A nanobody against a Micromonosporaceae membrane protein

The target is a membrane protein from the bacterial family Micromonosporaceae, or possibly one domain of it. The site is a stretch of β-strands bordered by a helix and loops. All structures and binding effects described here are computed predictions, and none has been measured.

Target: MILLTFAIVQAGLFYFAQSIALGAATQGVSAGRGYQADAAAGQRRASNFLNSVGVGLDDPQVTVIRTATEIRVTVTGHAVSVLPGLTWTVTKTAHGPIERPTTP

Starting nanobody: EVQLVESGGGVVQPGGSLRLSCAASGFTISYKLLYWYRQAAGIERELIASITPDGDAVYVDSVKGRFTISRDNSENTMYLQMNSLRAEDTGLYYCATSRWRRGRIEPVWGQGTLVTVSS

Predicted complex (target, then binder):
């Protein structure tokens, strides 16, 4: 009974961490995909999201790669673990096309 | 304490190859995103490649297909294999990661290793 309770809680913490990582990645894509934006704009938005949440994803890291046609934002971290000795790594990537200016 | 030390830089002819190493100490790289940055003269430091804890690599367009990032968690070391080098690749190459400190994501930088591509 107690072990099943810990497993259920751990699964919930893992999905919570995944949601935080994906939310941060999505925020980074939204900020970084503008035609006048850059990778740093995506980095700042994702990092600010993670800093404002402040819980649920440990040791978060953000990578933003902006190409000519798309932006990719990857967020990694660890879910909170209630099981000693185990580490639950979370990695989520969001993609978006680069906005193009309207050309007459 | 927490350190990254680059090595393997040097002078190479255009079209040549070079392999950079980044040794980590004070922490394990096993669960960390790792980065390579490049700084050419008069230009800000730019990200060129990144590798996830799972081994997935991402590259900027200017180096895609020519550079390969890899990690060896048992040696606590990251590598950058640079092929088909060009004069525009000349610069200081930094390895980097980040850490969570005081509720903020903070960068961790190496000292940099110089790569010169010259005919």
């Amino acid at each position: 009974m107690i072990l099943l309770t810990f497993a259920i809680v751990q699964a919930g913490l893992f999905y919570f961490a995944q949601s935080i990582a994906l939310g941060a990645a999505t925020q980074g894509v939204s900020a970084g995909r503008g035609y006048q934006a850059d990778a740093a704009a995506g980095q700042r938005r994702a990092s600010n999201f993670l800093n404002s949440v402040g819980v649920g994803l440990d040791d978060p890291q953000v990578t933003v790669i902006r190409t000519a046609t798309e932006i990719r934002v990857t967020v990694t971290g660890h879910a909170v673990s209630v099981l000693p000795g185990l580490t639950w790594t979370v990695t989520k990537t969001a993609h978006g096309p680069i906005e193009r200016p309207t050309t007459p | 304490e927490v350190q990254l030390v680059e090595s393997g830089g040097g002078v190479v002819q255009p079209g040549g190859s070079l392999r950079l190493s980044c040794a980590a100490s004070g922490f394990t790289i096993s669960y960390k995103l790792l980065y390579w940055y490049r700084q050419a003269a008069g230009i800000e430091r730019e990200l060129i490649a990144s590798i996830t804890p799972d081994g997935d690599a991402v590259y900027v367009d200017s180096v895609k297909g020519r550079f390969t990032i890899s990690r060896d968690n048992s040696e606590n070391t990251m590598y950058l294999q640079m092929n088909s080098l060009r004069a525009e690749d000349t610069g200081l190459y930094y390895c980097a990661t980040s850490r969570w400190r005081r509720g903020r994501i903070e960068p961790v930088w190496g000292q940099g290793t110089l790569v010169t591509v010259s005919s």

Numbering runs sequentially along each chain, without an antibody scheme. The target's strands present Gln61, Ile65, Arg72, His78 and several threonines, the helix carries Gln43, Ser47, Leu50 and Asn51, and a loop holds Asp59 and Pro60. Every replacement is in the nanobody. Each mutant is built from and compared with the current lead, initially the starting sequence.

1. What does Thr52Ile do in CDR2, where the threonine only grazes target Thr74? Predicted affinity decreases. The mutant has no reliable pose, so any role for the lost hydroxyl or added bulk is conjecture.

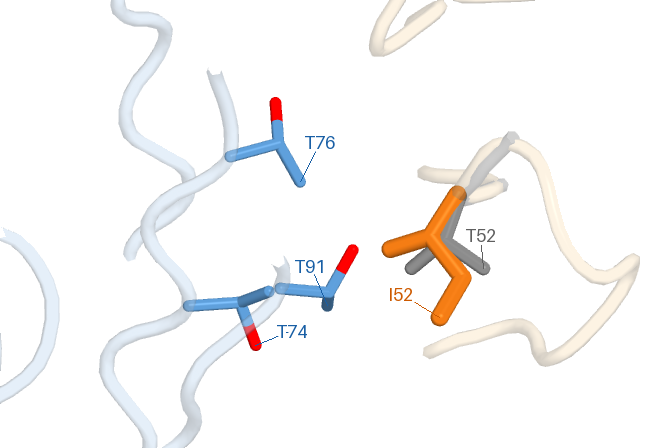
Thr52Ile is overlaid on the earlier pose near target Thr74, Thr76 and Thr91, with the old side chain gray, the new one orange and target residues blue. The close-ups each come from a single predicted structure, whose polar contacts are dashed; the text counts only contacts that most of the models share.

2. How does Ile105Asn fare in CDR3, where the isoleucine rests against target Ser47 and Pro60? The replacement is computed to be unfavorable. The asparagine cannot be placed with confidence, so its contacts offer no explanation.

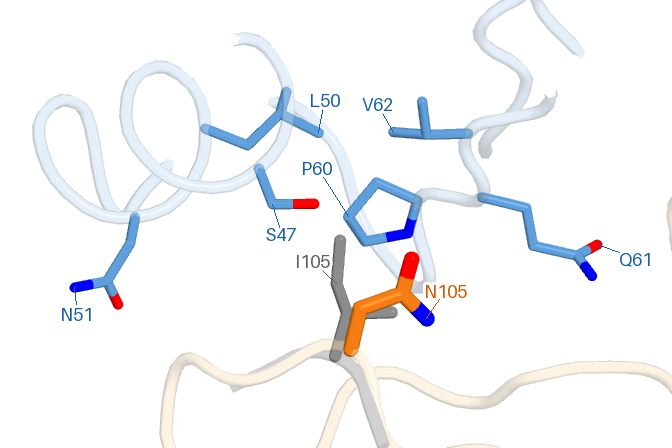
Ile105Asn is shown with target Ser47, Pro60 and Val62.

3. What follows from Tyr59Phe, Ser98Gly and Arg99Pro together? Binder Ser98 hydrogen-bonds to target Gln61, while binder Tyr59 and Arg99 just brush target Ile65 and Asp59, respectively. The predicted effect is negative, and the pose is uncertain. Glycine removes a hydroxyl and proline restricts the backbone, which could disturb CDR3, but no single replacement can be blamed.

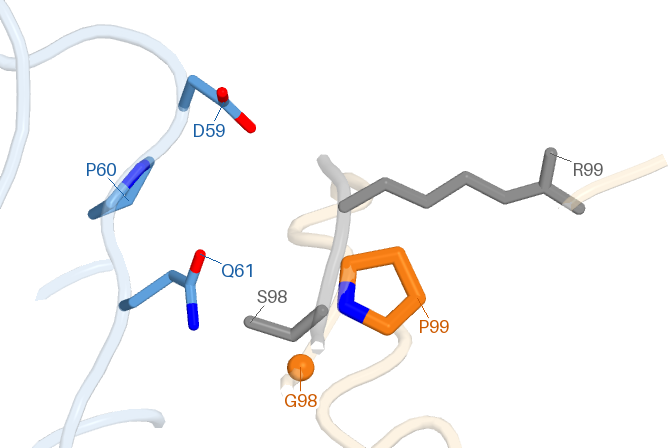
Ser98Gly and Arg99Pro appear beside target Asp59, Pro60 and Gln61.

4. What happens when Thr28Ser, Val58Asp and Ile105Asn are combined? Binder Thr28 has no lasting contact, Val58 lies against target Ile65, and Ile105 meets target Ser47 and Pro60. Predicted affinity increases, and this mutant becomes the current lead. Asp58 keeps the Ile65 contact and adds packing and a salt bridge with target Arg72. Asn105 hydrogen-bonds to the backbone of target Pro60 and Val62, and binder Thr52 now touches target Thr91. The new polar pairings plausibly help, though the credit cannot be divided. Since Ile105Asn alone is unfavorable in the starting sequence, its value seems to depend on context.

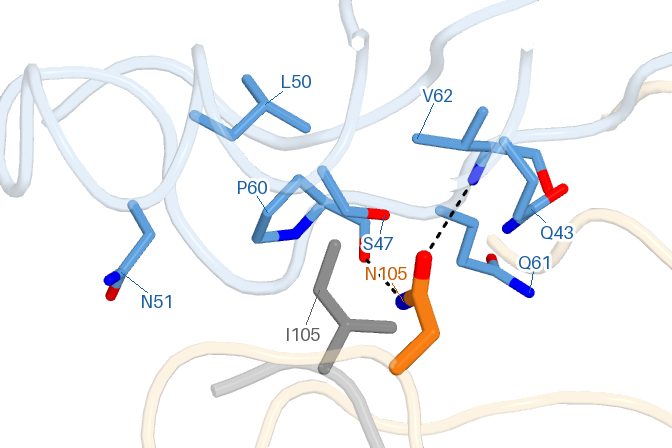
Ile105Asn is drawn among target Gln43, Ser47, Pro60 and Val62.

5. How do Lys32Arg, Asp58Glu and Asn105Ile work as a set? Binder Lys32 and Asp58 form salt bridges with target Asp59 and Arg72, respectively, and Asn105 bonds to the target backbone. Predicted affinity decreases sharply, and no dependable pose emerges. Both charges are preserved, so altered side-chain reach or the missing amide may be responsible.

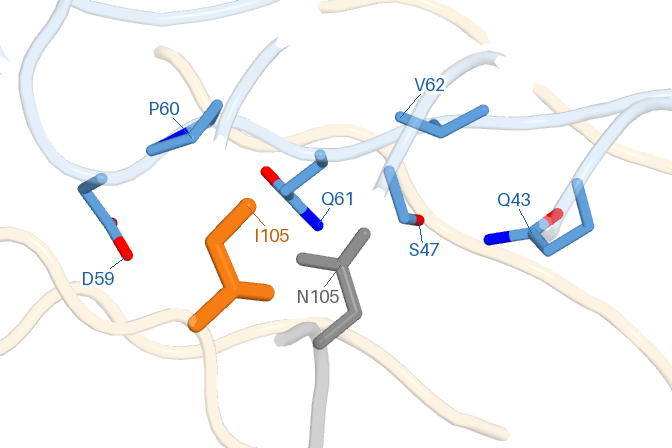
Asn105Ile is laid onto the earlier pose beside target Gln43, Pro60 and Val62.

6. Does Arg99Leu matter, given that this CDR3 arginine hardly reaches target Asp59? It is computed to be unfavorable. The mutant's placement is unresolved, and so marginal a contact does not readily account for the result.

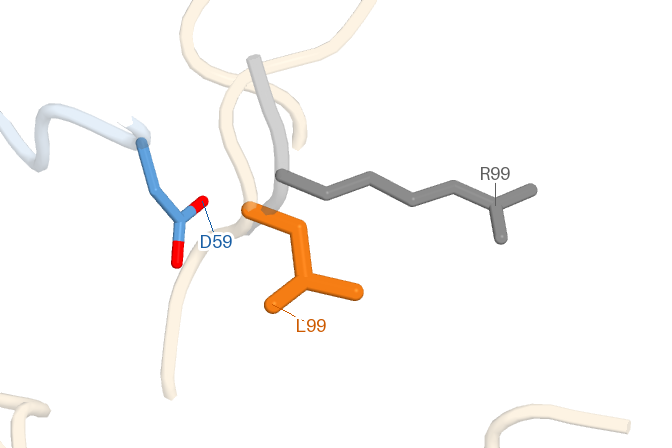
Arg99Leu is shown next to target Asp59.

7. What comes of Ser50Tyr in CDR2, where the serine only skims target Thr63 and Ile65? The predicted effect is strongly positive, and Tyr50 joins the current lead. The tyrosine packs against target Thr63, Ile65 and Thr74 and hydrogen-bonds to Thr74, probably filling space over the strands that serine leaves empty. Binder Tyr31 also gains a backbone hydrogen bond to target His78, although binder Leu33, Asp58 and Trp100 each give up some packing.

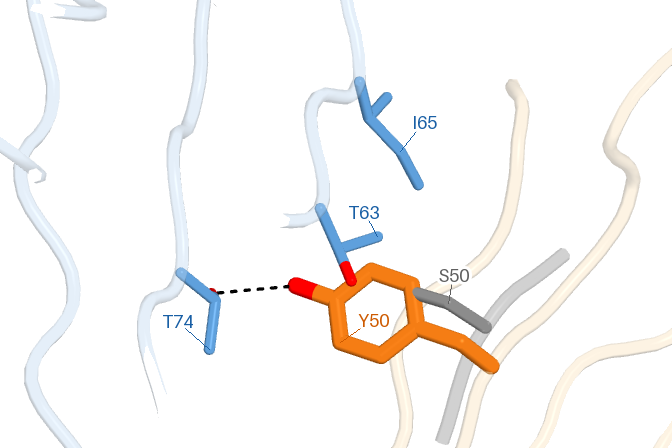
Ser50Tyr appears with target Thr63, Ile65 and Thr74.

8. What is the joint effect of Tyr31Arg, Thr52Ile and Asn105Ile? Binder Tyr31 contacts target His78 and Thr87, Thr52 touches target Thr91, and Asn105 hydrogen-bonds to target Gln43, Pro60 and Val62. Predicted affinity decreases. Arg31 keeps the tyrosine's contacts and adds a hydrogen bond to target Thr87, and Ile52 extends to target Thr76, but Ile105 merely rests on target Ser47. Losing the asparagine's bonds may outweigh those additions, though this mutant cannot separate them.

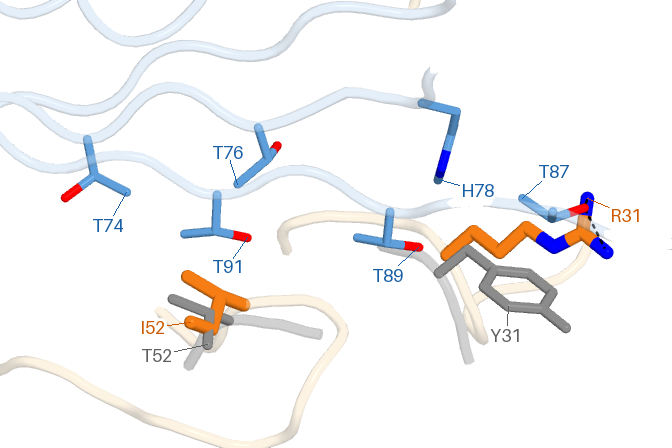
Tyr31Arg and Thr52Ile are drawn with target Thr76, His78, Thr87 and Thr91.

9. How does the nanobody respond to Lys32Asn, Pro53Leu and Trp100Lys? Its Lys32 pairs with target Asp59, Pro53 sits on target Thr76 and Thr89, and Trp100 spans target Ser47, Leu50, Asp59 and Pro60. The combination is computed to be highly unfavorable and yields no trustworthy pose. Removing a salt bridge and a broad aromatic surface at once is a plausible cause, and the proline may matter too.

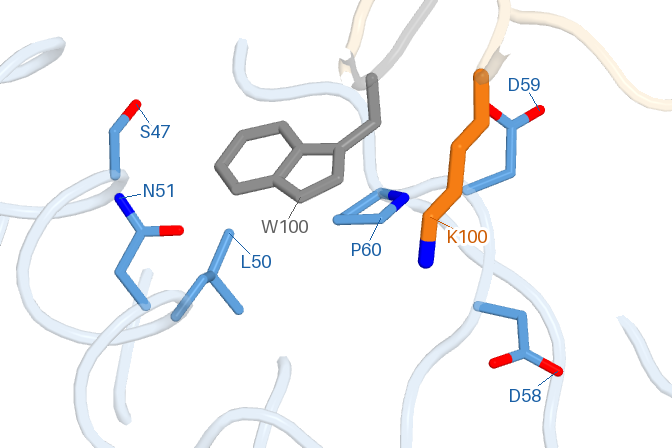
Trp100Lys is superimposed on the earlier pose near target Ser47, Leu50, Asp59 and Pro60.

10. What does Asp54Glu change in CDR2, where the aspartate hydrogen-bonds to target Thr91? The replacement is computed to be favorable and is carried into the current lead. Glu54 bonds to the same threonine. Its extra methylene may allow a more comfortable geometry, but the contacts alone do not explain the gain.

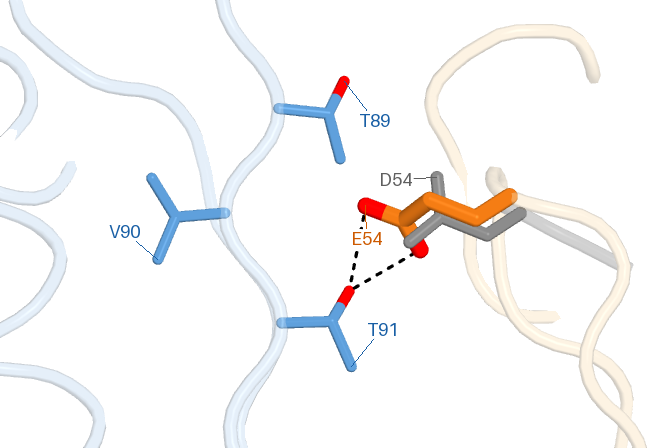
Asp54Glu is shown beside target Thr89, Val90 and Thr91.

11. What does Asn105Ile do by itself? The asparagine hydrogen-bonds to target Gln43 and the backbone of Pro60 and Val62, and lies against target Gln61. The predicted effect is strongly negative. Ile105 touches only target Val62, and among other shifts binder Gly103 loses its backbone bond to target Asn51. In this background, an amide seems to satisfy polar groups that a hydrocarbon side chain cannot.

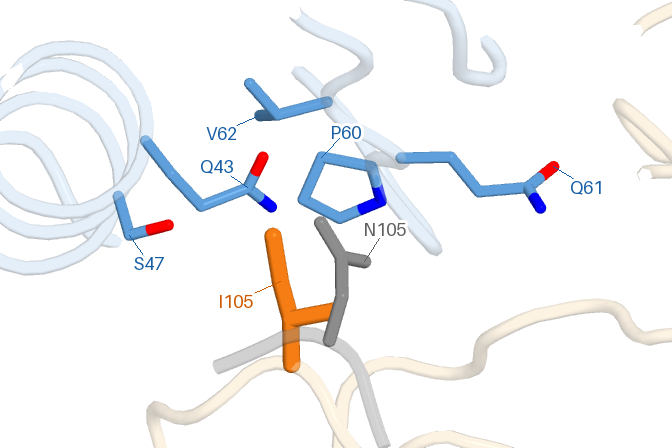
Asn105Ile appears among target Gln43, Pro60, Gln61 and Val62.

12. How does Leu33Lys play out in CDR1, where the leucine packs against target Thr76 and makes a backbone hydrogen bond to target Gln61? Predicted affinity decreases steeply. No convincing pose is found, but one possibility is that lysine brings an unpaired charge into a spot suited to nonpolar packing.

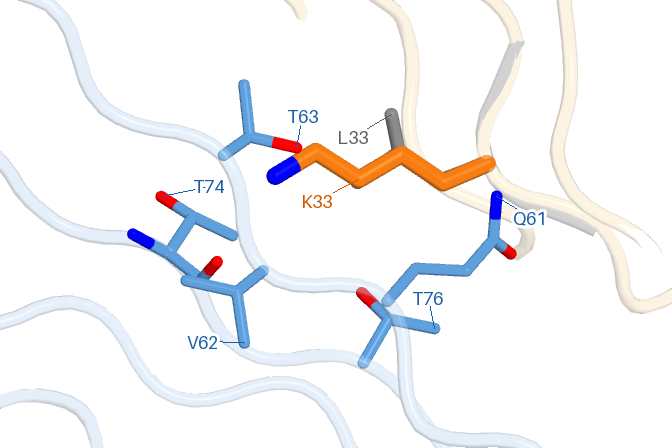
Leu33Lys is placed on the earlier pose with target Gln61, Thr63 and Thr76.

13. Where do Tyr31Gln, Trp100Lys and Asn105Phe take the design? Binder Tyr31 lies on target His78 and Thr87, while binder Trp100 and Asn105 both engage the target's helix and the segment around Pro60. The predicted effect is large and negative, with the binding geometry left unclear. Losing both the tryptophan's packing and the asparagine's hydrogen bonds could explain it, although the individual shares are unknown.

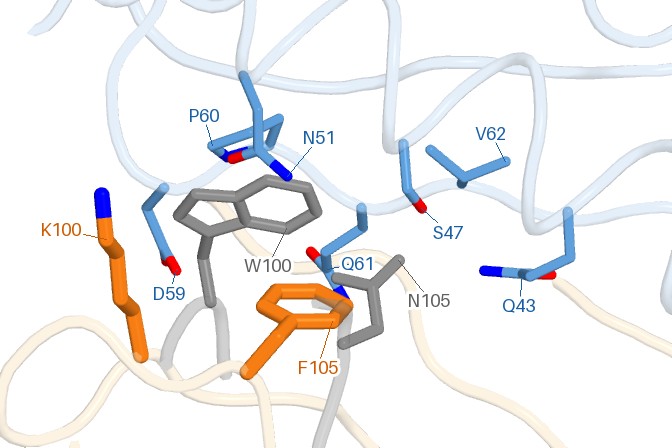
Asn105Phe and Trp100Lys are overlaid on the earlier pose near target Gln43, Ser47, Asp59 and Pro60.

14. What results from Tyr50Ile, where the tyrosine covers target Thr63, Ile65 and Thr74? It is computed to be very unfavorable. Ile50 still meets target Thr63 and Ile65 but loses both the packing and the hydrogen bond at Thr74. Hydrophobic character alone appears insufficient without the tyrosine's reach and polar tip.

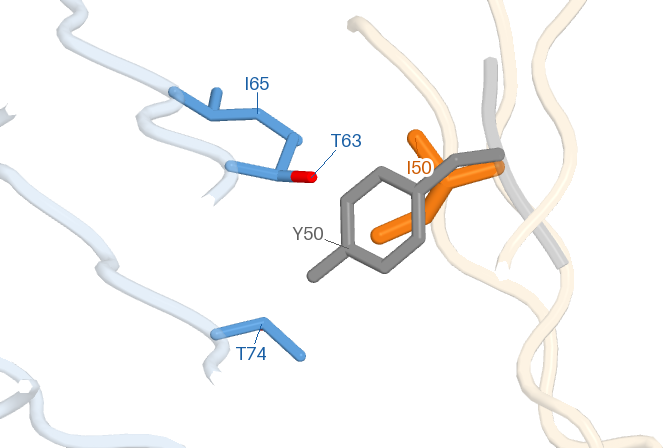
Tyr50Ile is drawn against target Thr63, Ile65 and Thr74.

15. And what of Tyr50Gln, which replaces the same ring over those three target residues? Predicted affinity decreases. Gln50 hydrogen-bonds to target Thr63 and Thr74 and packs against Thr63 and Ile65, but no longer against Thr74. The penalty is smaller than with isoleucine, suggesting that polar bonds recover part of what tyrosine supplies and that the ring adds something more.

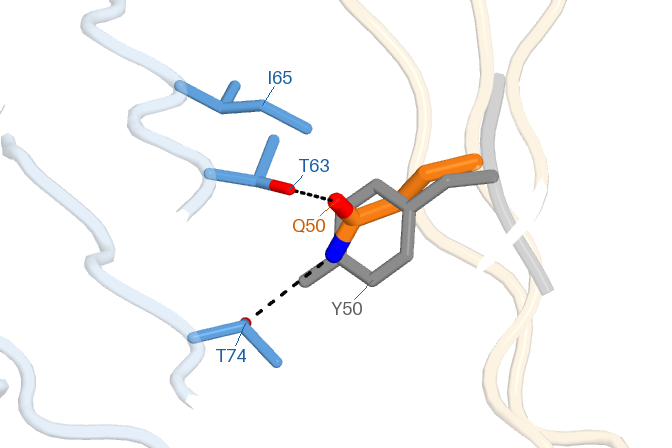
Tyr50Gln is shown with target Thr63, Ile65 and Thr74.

16. How does Asp58Tyr compare, given that the aspartate touches target Ile65 and forms a salt bridge with target Arg72? Predicted affinity is essentially unchanged, and the current lead keeps Asp58. Tyr58 packs against both residues, and binder Leu47 gains contact with target Ile65. Binder Tyr59 loses its backbone bond to target Arg72, but binder Lys64 no longer holds a like charge near that arginine. These gains and losses may cancel.

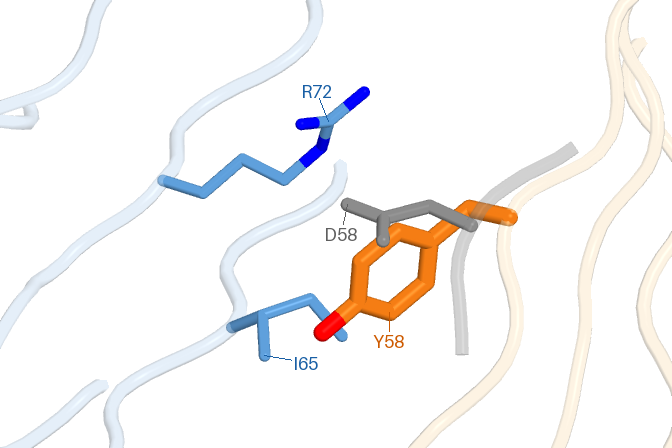
Asp58Tyr appears beside target Ile65 and Arg72.

17. What happens with Trp100Phe? The tryptophan lies across target Ser47, Leu50, Asp59 and Pro60, with a backbone hydrogen bond to Asp59. Predicted affinity decreases greatly. Phe100 retains only the packing against target Asp59 and Pro60. Binder Ser98 also loses its bond to target Gln61, and binder Asn105 its bonds to target Gln43 and Pro60. The larger indole probably bridges helix and loop while steadying the rest of CDR3.

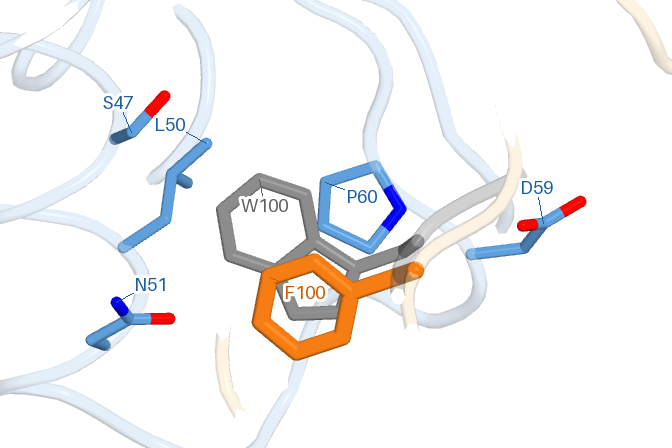
Trp100Phe is drawn among target Ser47, Leu50, Asp59 and Pro60.

18. What does Tyr31Met do in CDR1, where the tyrosine rests on target His78 and Thr87 and makes a backbone hydrogen bond to His78? The predicted effect is about neutral, so Tyr31 stays. Met31 reproduces these contacts, which suggests that they do not require an aromatic ring.

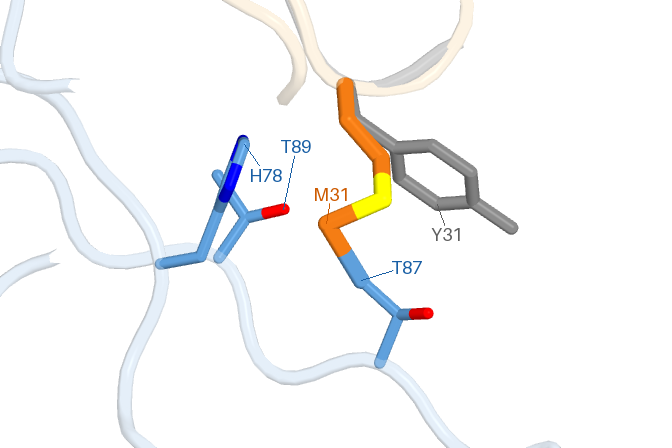
Tyr31Met is shown near target His78, Thr87 and Thr89.

19. How does Lys32Leu fare, where the lysine forms a salt bridge with target Asp59? It is computed to be strongly unfavorable. The mutant cannot be positioned reliably, but leucine has no charge to offer the aspartate, making the lost ion pair a likely cause.

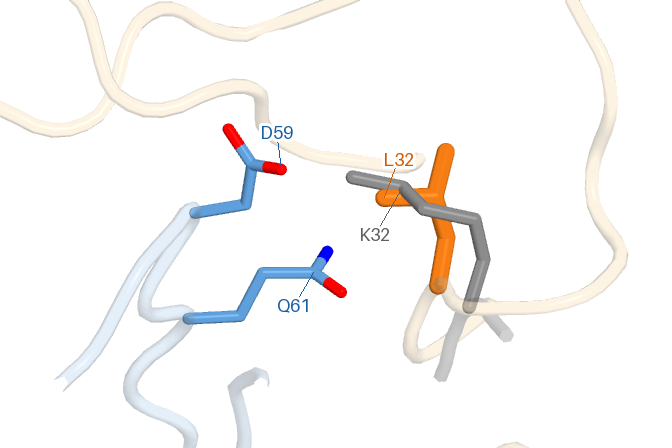
Lys32Leu appears with target Asp59 and Gln61.

The best design overall is mutant 10, which carries Thr28Ser, Ser50Tyr, Asp54Glu, Val58Asp and Ile105Asn. Its predicted affinity is far higher than that of the starting nanobody, and its interface is modelled with confidence.

Final nanobody: EVQLVESGGGVVQPGGSLRLSCAASGFSISYKLLYWYRQAAGIERELIAYITPEGDADYVDSVKGRFTISRDNSENTMYLQMNSLRAEDTGLYYCATSRWRRGRNEPVWGQGTLVTVSS

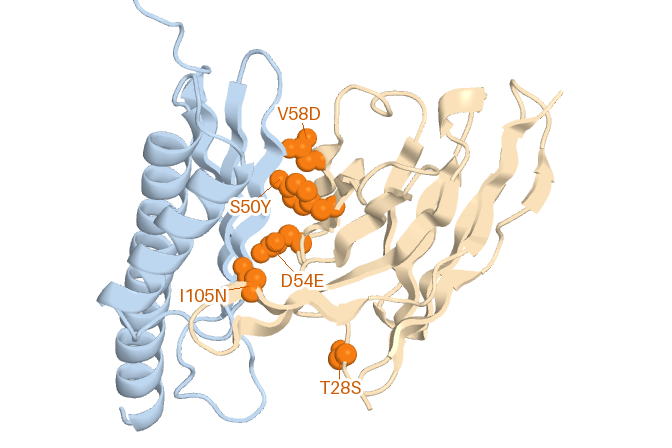
The whole final complex shows the target in pale blue and the binder in pale orange, with side chains that differ from the start as orange spheres.

What does this target want from a binder? Over the strands, the predictions favor a large ring with a polar tip at binder position 50, where tyrosine covers target Thr63, Ile65 and Thr74 and outranks serine, isoleucine and glutamine. They prefer glutamate to aspartate at position 54, facing target Thr91. In CDR1, they favor Lys32 opposite target Asp59 and nonpolar Leu33 against target Thr76. In CDR3, they favor the broad ring of Trp100 between the target's helix and loop and, with the other final residues in place, the amide of Asn105 bonding to target Gln43 and the backbone of Pro60 and Val62.

There is more latitude at binder position 31, where methionine is computed to match tyrosine, and at 58, where tyrosine matches aspartate. Ser28 is carried along with no steady contact and no separate evidence of benefit. The predictions argue against shrinking the aromatic side chains at 50 and 100, removing the charge at 32, putting lysine at 33 or returning to a hydrophobic residue at 105. Thr52Ile and Arg99Leu are also disfavored where tried, so a light contact does not mean that a position is free to change.